The target was a polymerase nucleotidyl transferase domain-containing protein from Thermoprotei: MLRDWTKYAEAIARAVRELLPEARIYVFGSVVTGKAVGSSDVDILVVTRELPRLHLERARIKALVEERCGLPHYHPFEIHLVTPDEAEPFLRRGKVVELLI

The starting binder was this nanobody, numbered sequentially along its chain: DVQLQASGGGSVQAGGSLRLSCVASQNVSSFLSMGWYRQVPGSQRERVALIILDIKLYAGSVEGRFTISRDNAKNSIYLQMNNLKPEDSAVYYCRAVNRGAYWGQGTQVTVSS

No experiment stands behind the structures or binding outcomes described here; all are computed predictions.

The first replacement was L to G at position 53, in the binder's CDR2, where the leucine rested against R60 and L64 on a target helix. The variant was predicted to behave as a poorer binder than its parent, the starting design, and was dropped. Glycine only grazed target L64 and no longer reached R60. Removing the side chain probably left that stretch of helix uncovered, and may have loosened the loop as well.

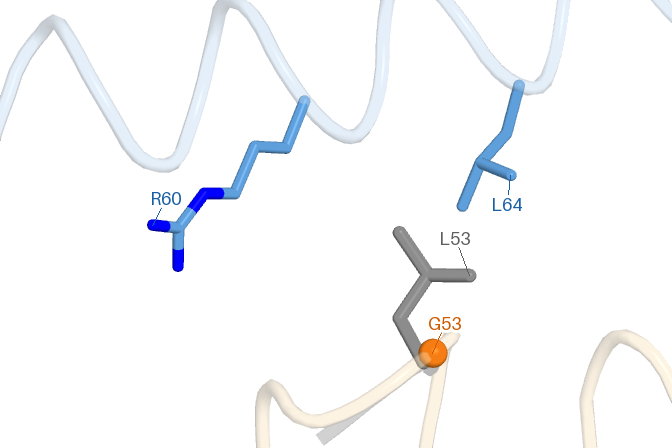
L to G at binder position 53, with the old side chain in gray, the new residue in orange, and target R60 and L64 in blue. Throughout, dashed lines are the polar contacts of just the one model drawn; the text goes by what most predictions agree on, which may be fewer bonds.

Next came K to I at position 56, a CDR2 residue with no consistent contact with the target. The prediction flagged this variant as probably tighter than the parent, and it became the new parent. Isoleucine found no lasting contact either, and the binder's framework residue R47 lost its salt bridge to target E50. The contacts did not explain the gain.

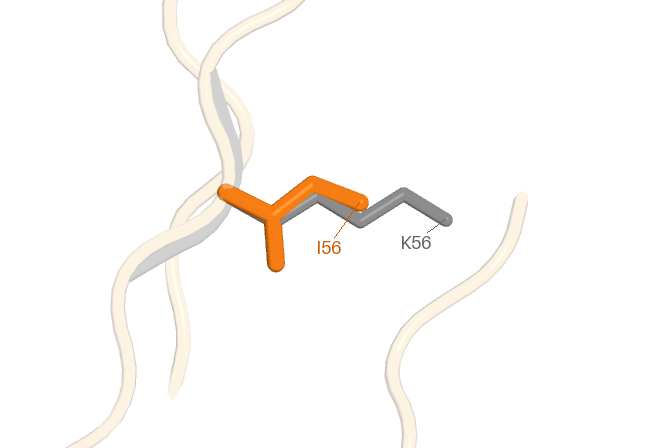
K to I at binder position 56, with no target residue near enough to draw.

Another variant tried L to Y at position 53, replacing the leucine that lay on target R60 and L64. Predicted affinity turned out lower, so leucine stayed. Tyrosine touched the same target residues, but its binder neighbor I52 lost contact with target L19 and L64. Together with the glycine result, this suggested that the site needed a side chain big enough to cover the helix without disturbing the packing next door.

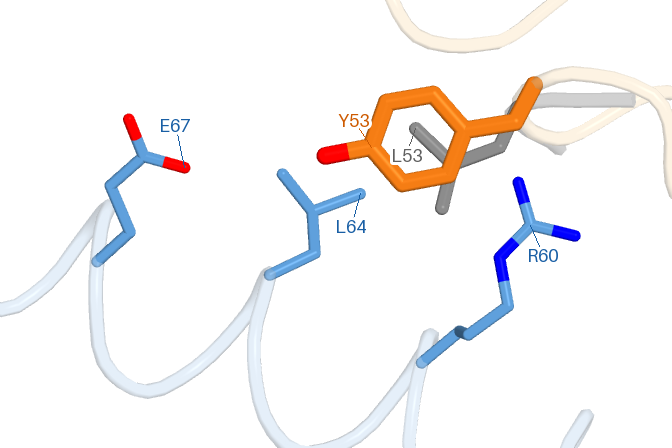
L to Y at binder position 53, shown with target R60, L64 and E67.

Also in CDR2, I to W at position 55 replaced an isoleucine that sat against E57 and I61 of the target helix. Against this target, the variant was modelled as a far worse binder than the parent and was discarded. It could not be placed on the target with confidence, so there were no new contacts to interpret. The indole ring may have been too bulky for the space isoleucine filled.

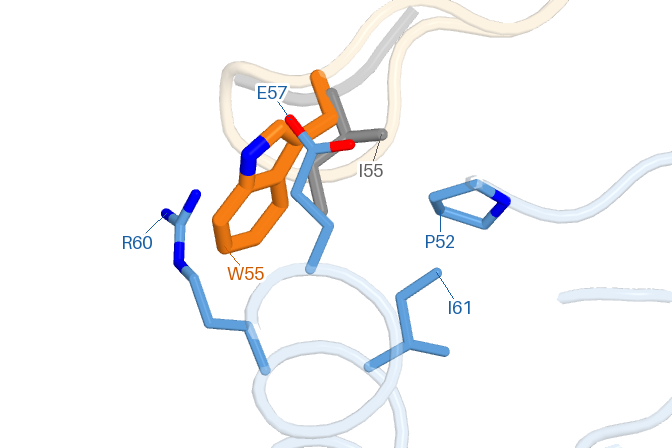
I to W at binder position 55, with the variant overlaid on the parent's pose beside target P52, E57, R60 and I61.

In CDR3, N to S at position 98 changed a residue whose backbone formed a hydrogen bond with target R68. The variant behaved in the prediction as roughly the parent's equal and was not carried forward. Serine made the same bond. Because that interaction ran through the main chain, exchanging one small polar side chain for another probably mattered little.

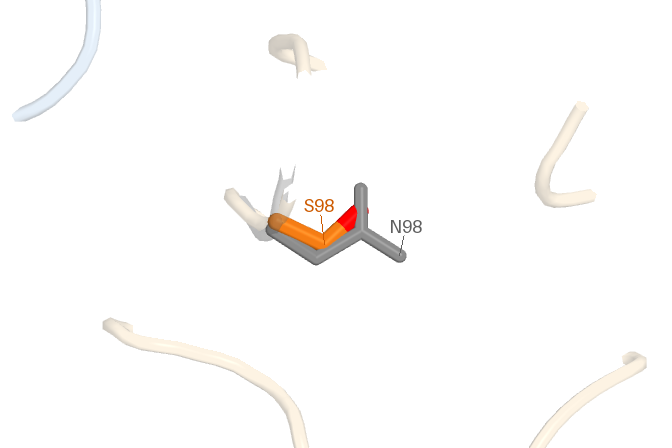
N to S at binder position 98, with no target residue within drawing range.

The replacement Y to R at position 58 involved a CDR2 tyrosine that only brushed target E50. Its computed binding was about the same as the parent's, and tyrosine was retained. Arginine also just skimmed E50, forming no salt bridge despite the opposite charges. Elsewhere, binder I52 traded target L19 and L64 for L20, and binder I55 picked up target R60, shifts that may have roughly cancelled.

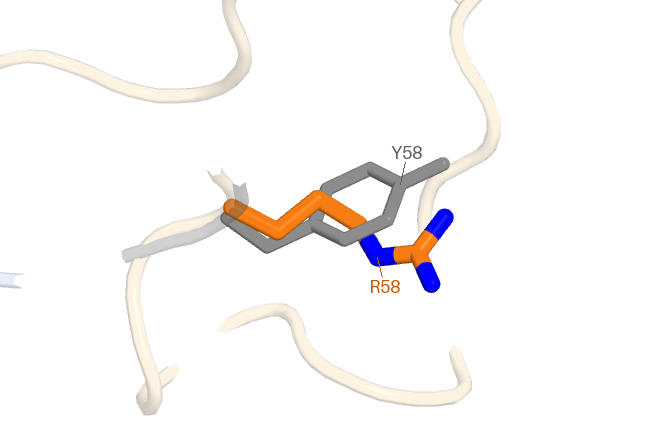
Y to R at binder position 58, with no target residue close enough to appear.

In CDR1, L to D at position 32 replaced a leucine that leaned on L64 and R68 of the target helix. Predicted affinity came out higher, and this variant, which also carried I56, became the parent. Aspartate stayed in contact with target L64 and formed a salt bridge with R68. The likely benefit was that a carboxylate could pair with the arginine's positive charge, where leucine had offered only a nonpolar surface.

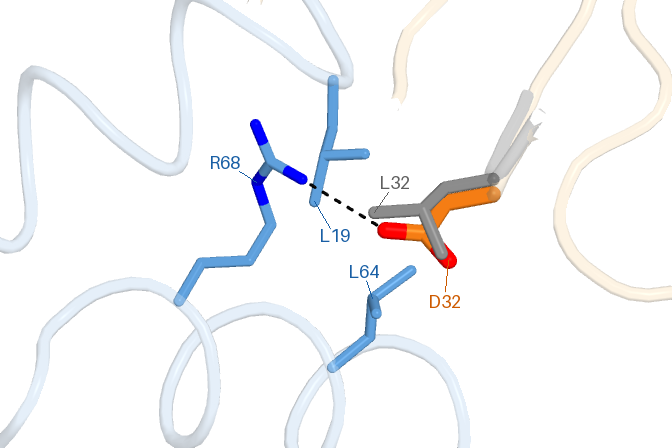
L to D at binder position 32, shown with target L19, L64 and R68.

Back in CDR2 came I to A at position 55. In this parent, the isoleucine spanned P52 in a target loop and E57 and I61 on the helix. The variant was predicted to be a much worse binder of the target and was set aside. Alanine reached only P52, and binder I52 lost target L64, although binder R47 regained its salt bridge with target E50. A methyl group was apparently too short to bridge loop and helix; with the tryptophan result, this pointed to a narrow size requirement.

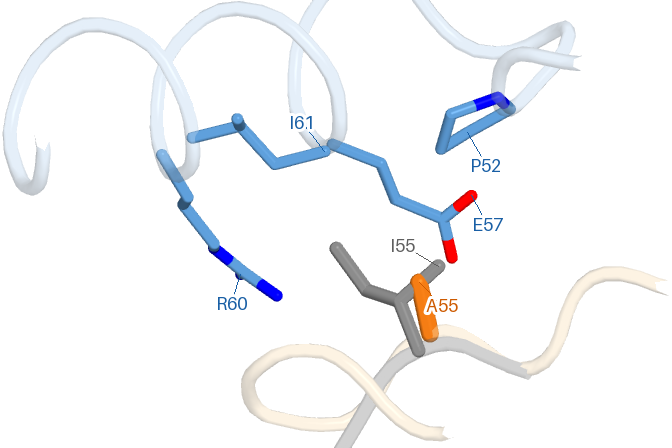
I to A at binder position 55, shown with target P52, E57, R60 and I61.

The next variant carried S to R at position 33, where the CDR1 serine made only glancing contact with target L19. It behaved in the prediction as a severely compromised binder, and the parent stood. No reliable bound arrangement emerged. One possible reason was that a long, charged side chain had no room beside the nonpolar target stretch of L19, L20 and P21.

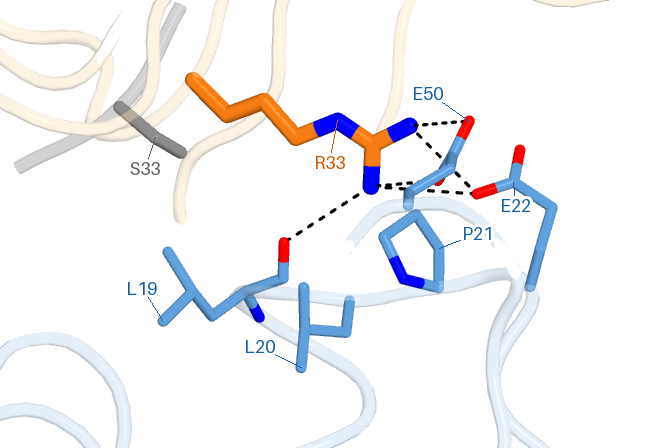
S to R at binder position 33, shown with target L19, L20, P21, E22 and E50.

Elsewhere in CDR1, V to I at position 28 enlarged a residue that had no regular contact with the target. The variant was flagged as probably tighter in its predicted binding and took over as parent, keeping D32 and I56. Isoleucine made no stable contact of its own, but R95 in the binder's CDR3 gained a hydrogen bond to the backbone of target R17. Any benefit was presumably indirect, perhaps through a change in how the binder's loops settled.

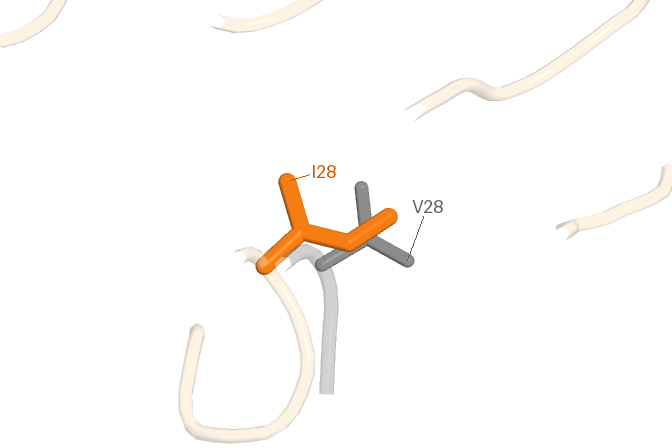
V to I at binder position 28, with no target residue near enough to show.

In CDR3, V to A at position 97 trimmed a valine that lay against target L19. Computed affinity turned out far lower, so valine stayed. Alanine contacted target E18 instead, and the surroundings rearranged. Binder S33 gained packing on target L19 and a hydrogen bond to its backbone, while binder I52 exchanged target L64 for L20. Binder R99 lost its backbone hydrogen bond to target R68, and binder A101 came off target E18. Valine's branched side chain may have been bracing CDR3 in position.

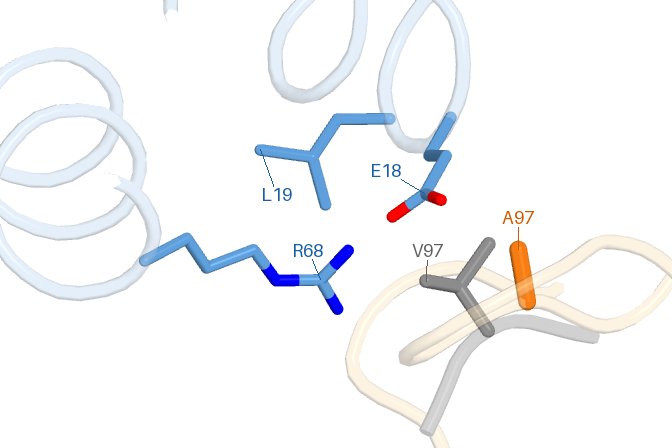
V to A at binder position 97, shown with target E18, L19 and R68.

The replacement I to V at position 52 shortened a CDR2 isoleucine nestled among target L19, I61 and L64. Against the target, this variant was expected to be a worse binder than the parent, and it was not kept. Valine lost L19 and made only faint contact with I61 and L64. Losing a single carbon seemed enough to leave this hydrophobic patch between helices underfilled.

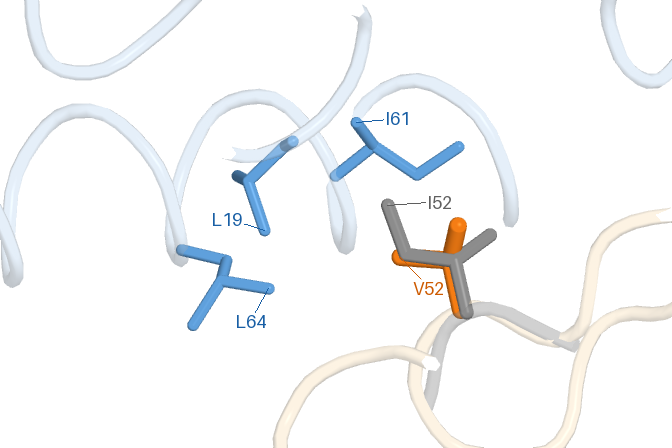
I to V at binder position 52, shown with target L19, I61 and L64.

Then I to W at position 55 was tried on the current parent, which now included I28 and D32 and whose I55 contacted target P52, E57 and I61. The variant was predicted to behave as a far weaker binder and was dropped. As before, its placement on the target was uncertain. The CDR1 replacements had apparently done nothing to help this site accommodate a large ring.

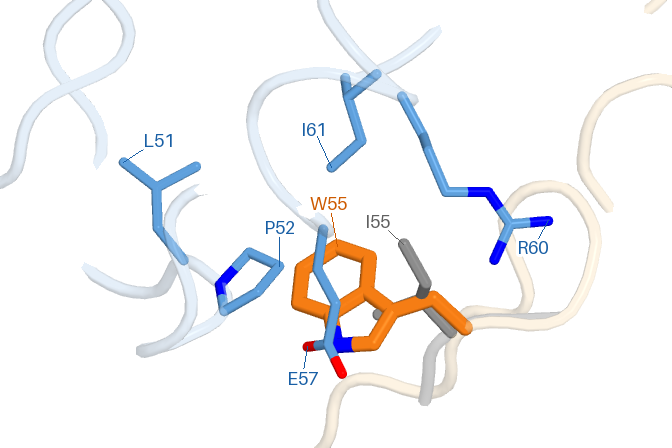
I to W at binder position 55, shown with target L51, P52, E57, R60 and I61.

With I to Y at position 52, an aromatic ring replaced the isoleucine that touched target L19, I61 and L64. The prediction flagged the variant as probably much looser than the parent, which was retained. Tyrosine kept those partners, added target L20 and formed a hydrogen bond to the backbone of L19. However, binder L53 lost target R60, and binder R95 lost its bond to the backbone of target R17. The larger residue may have won its contacts by pushing other parts of the interface out of place.

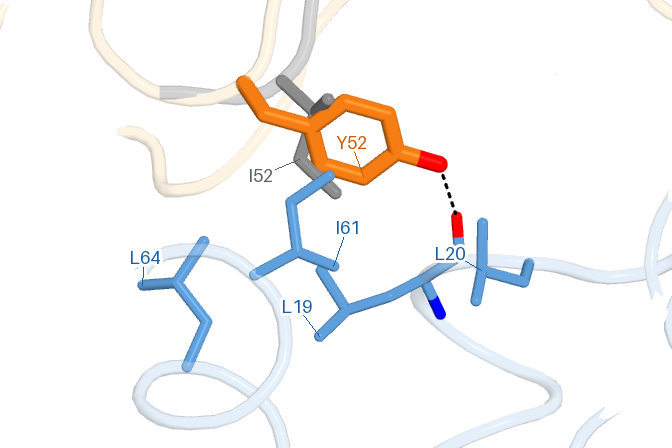
I to Y at binder position 52, shown with target L19, L20, I61 and L64.

Another variant made the replacement I to R at position 55, putting a positive charge where isoleucine met target P52, E57 and I61. Modelled affinity fell sharply, and isoleucine stayed. No dependable complex was obtained, so nothing supported a salt bridge with target E57. Like alanine and tryptophan, arginine probably failed to supply the medium-sized hydrophobic shape that suited this spot.

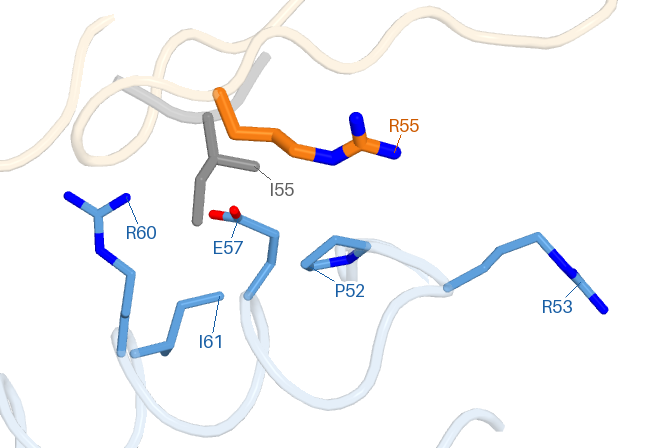
I to R at binder position 55, shown with target P52, R53, E57, R60 and I61.

The replacement L to G at position 57 removed a CDR2 side chain that covered L51 and P52 in a target loop. The variant was predicted to be a far worse binder of the target than the parent and was discarded. Glycine held no lasting contact. Binder R47 also lost its packing and salt bridge with target E22 and its hydrogen bond to the backbone of target E50, gaining only a bond from its own backbone to E22. Leucine probably both gripped the loop and helped position the nearby framework.

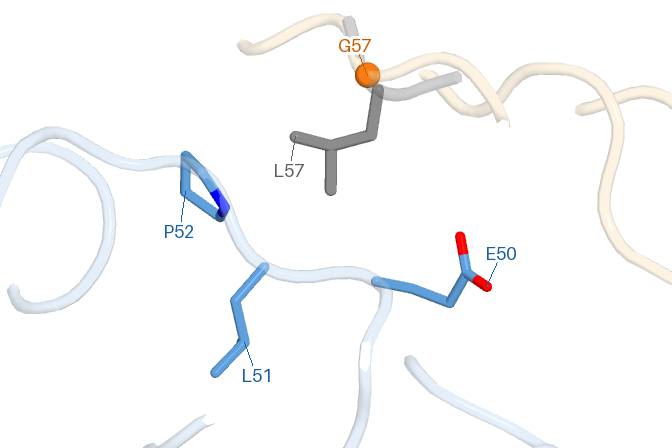
L to G at binder position 57, shown with target E50, L51 and P52.

The best design overall combined V to I at position 28, L to D at position 32 and K to I at position 56. It was predicted to bind far better than the starting nanobody, with a confidently modelled interface.

Its sequence was: DVQLQASGGGSVQAGGSLRLSCVASQNISSFDSMGWYRQVPGSQRERVALIILDIILYAGSVEGRFTISRDNAKNSIYLQMNNLKPEDSAVYYCRAVNRGAYWGQGTQVTVSS

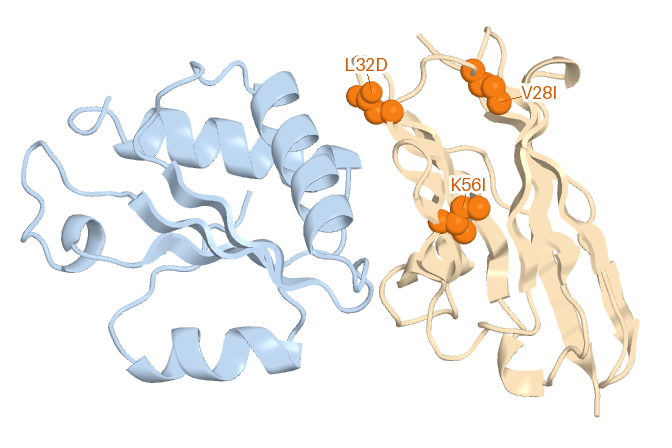
The whole final complex, with the target in pale blue, the binder in pale orange, and side chains that differ from the start as orange spheres.

For this target, the predictions favored a core of medium-sized aliphatic side chains in CDR2: binder I52 against target L19, I61 and L64; binder L53 against target R60 and L64; binder I55 against target P52, E57 and I61; and binder L57 against target L51 and P52. In CDR3, they preferred valine to alanine at position 97, beside target L19. They also favored aspartate at binder position 32 to pair with target R68, and isoleucines at 28 and 56, though neither isoleucine had a steady contact to account for its benefit.

Other contacts surrounded that core. Binder D54 and R47 formed salt bridges with target R60 and E22, respectively; binder Y37 and R95 rested on target P21, and R95 also bonded to the target backbone at R17 and E18. None of these binder residues was varied, so their side-chain needs remained untested. The binder's backbone at 98 and 99 engaged target R68, and serine served about as well as asparagine at 98.

The predictions argued against shrinking binder positions 52, 53, 55, 57 or 97, against large aromatic rings at 52, 53 or 55, and against arginine at 33 or 55. They favored preserving the close hydrophobic fit and adding charge where it could actually form a salt bridge.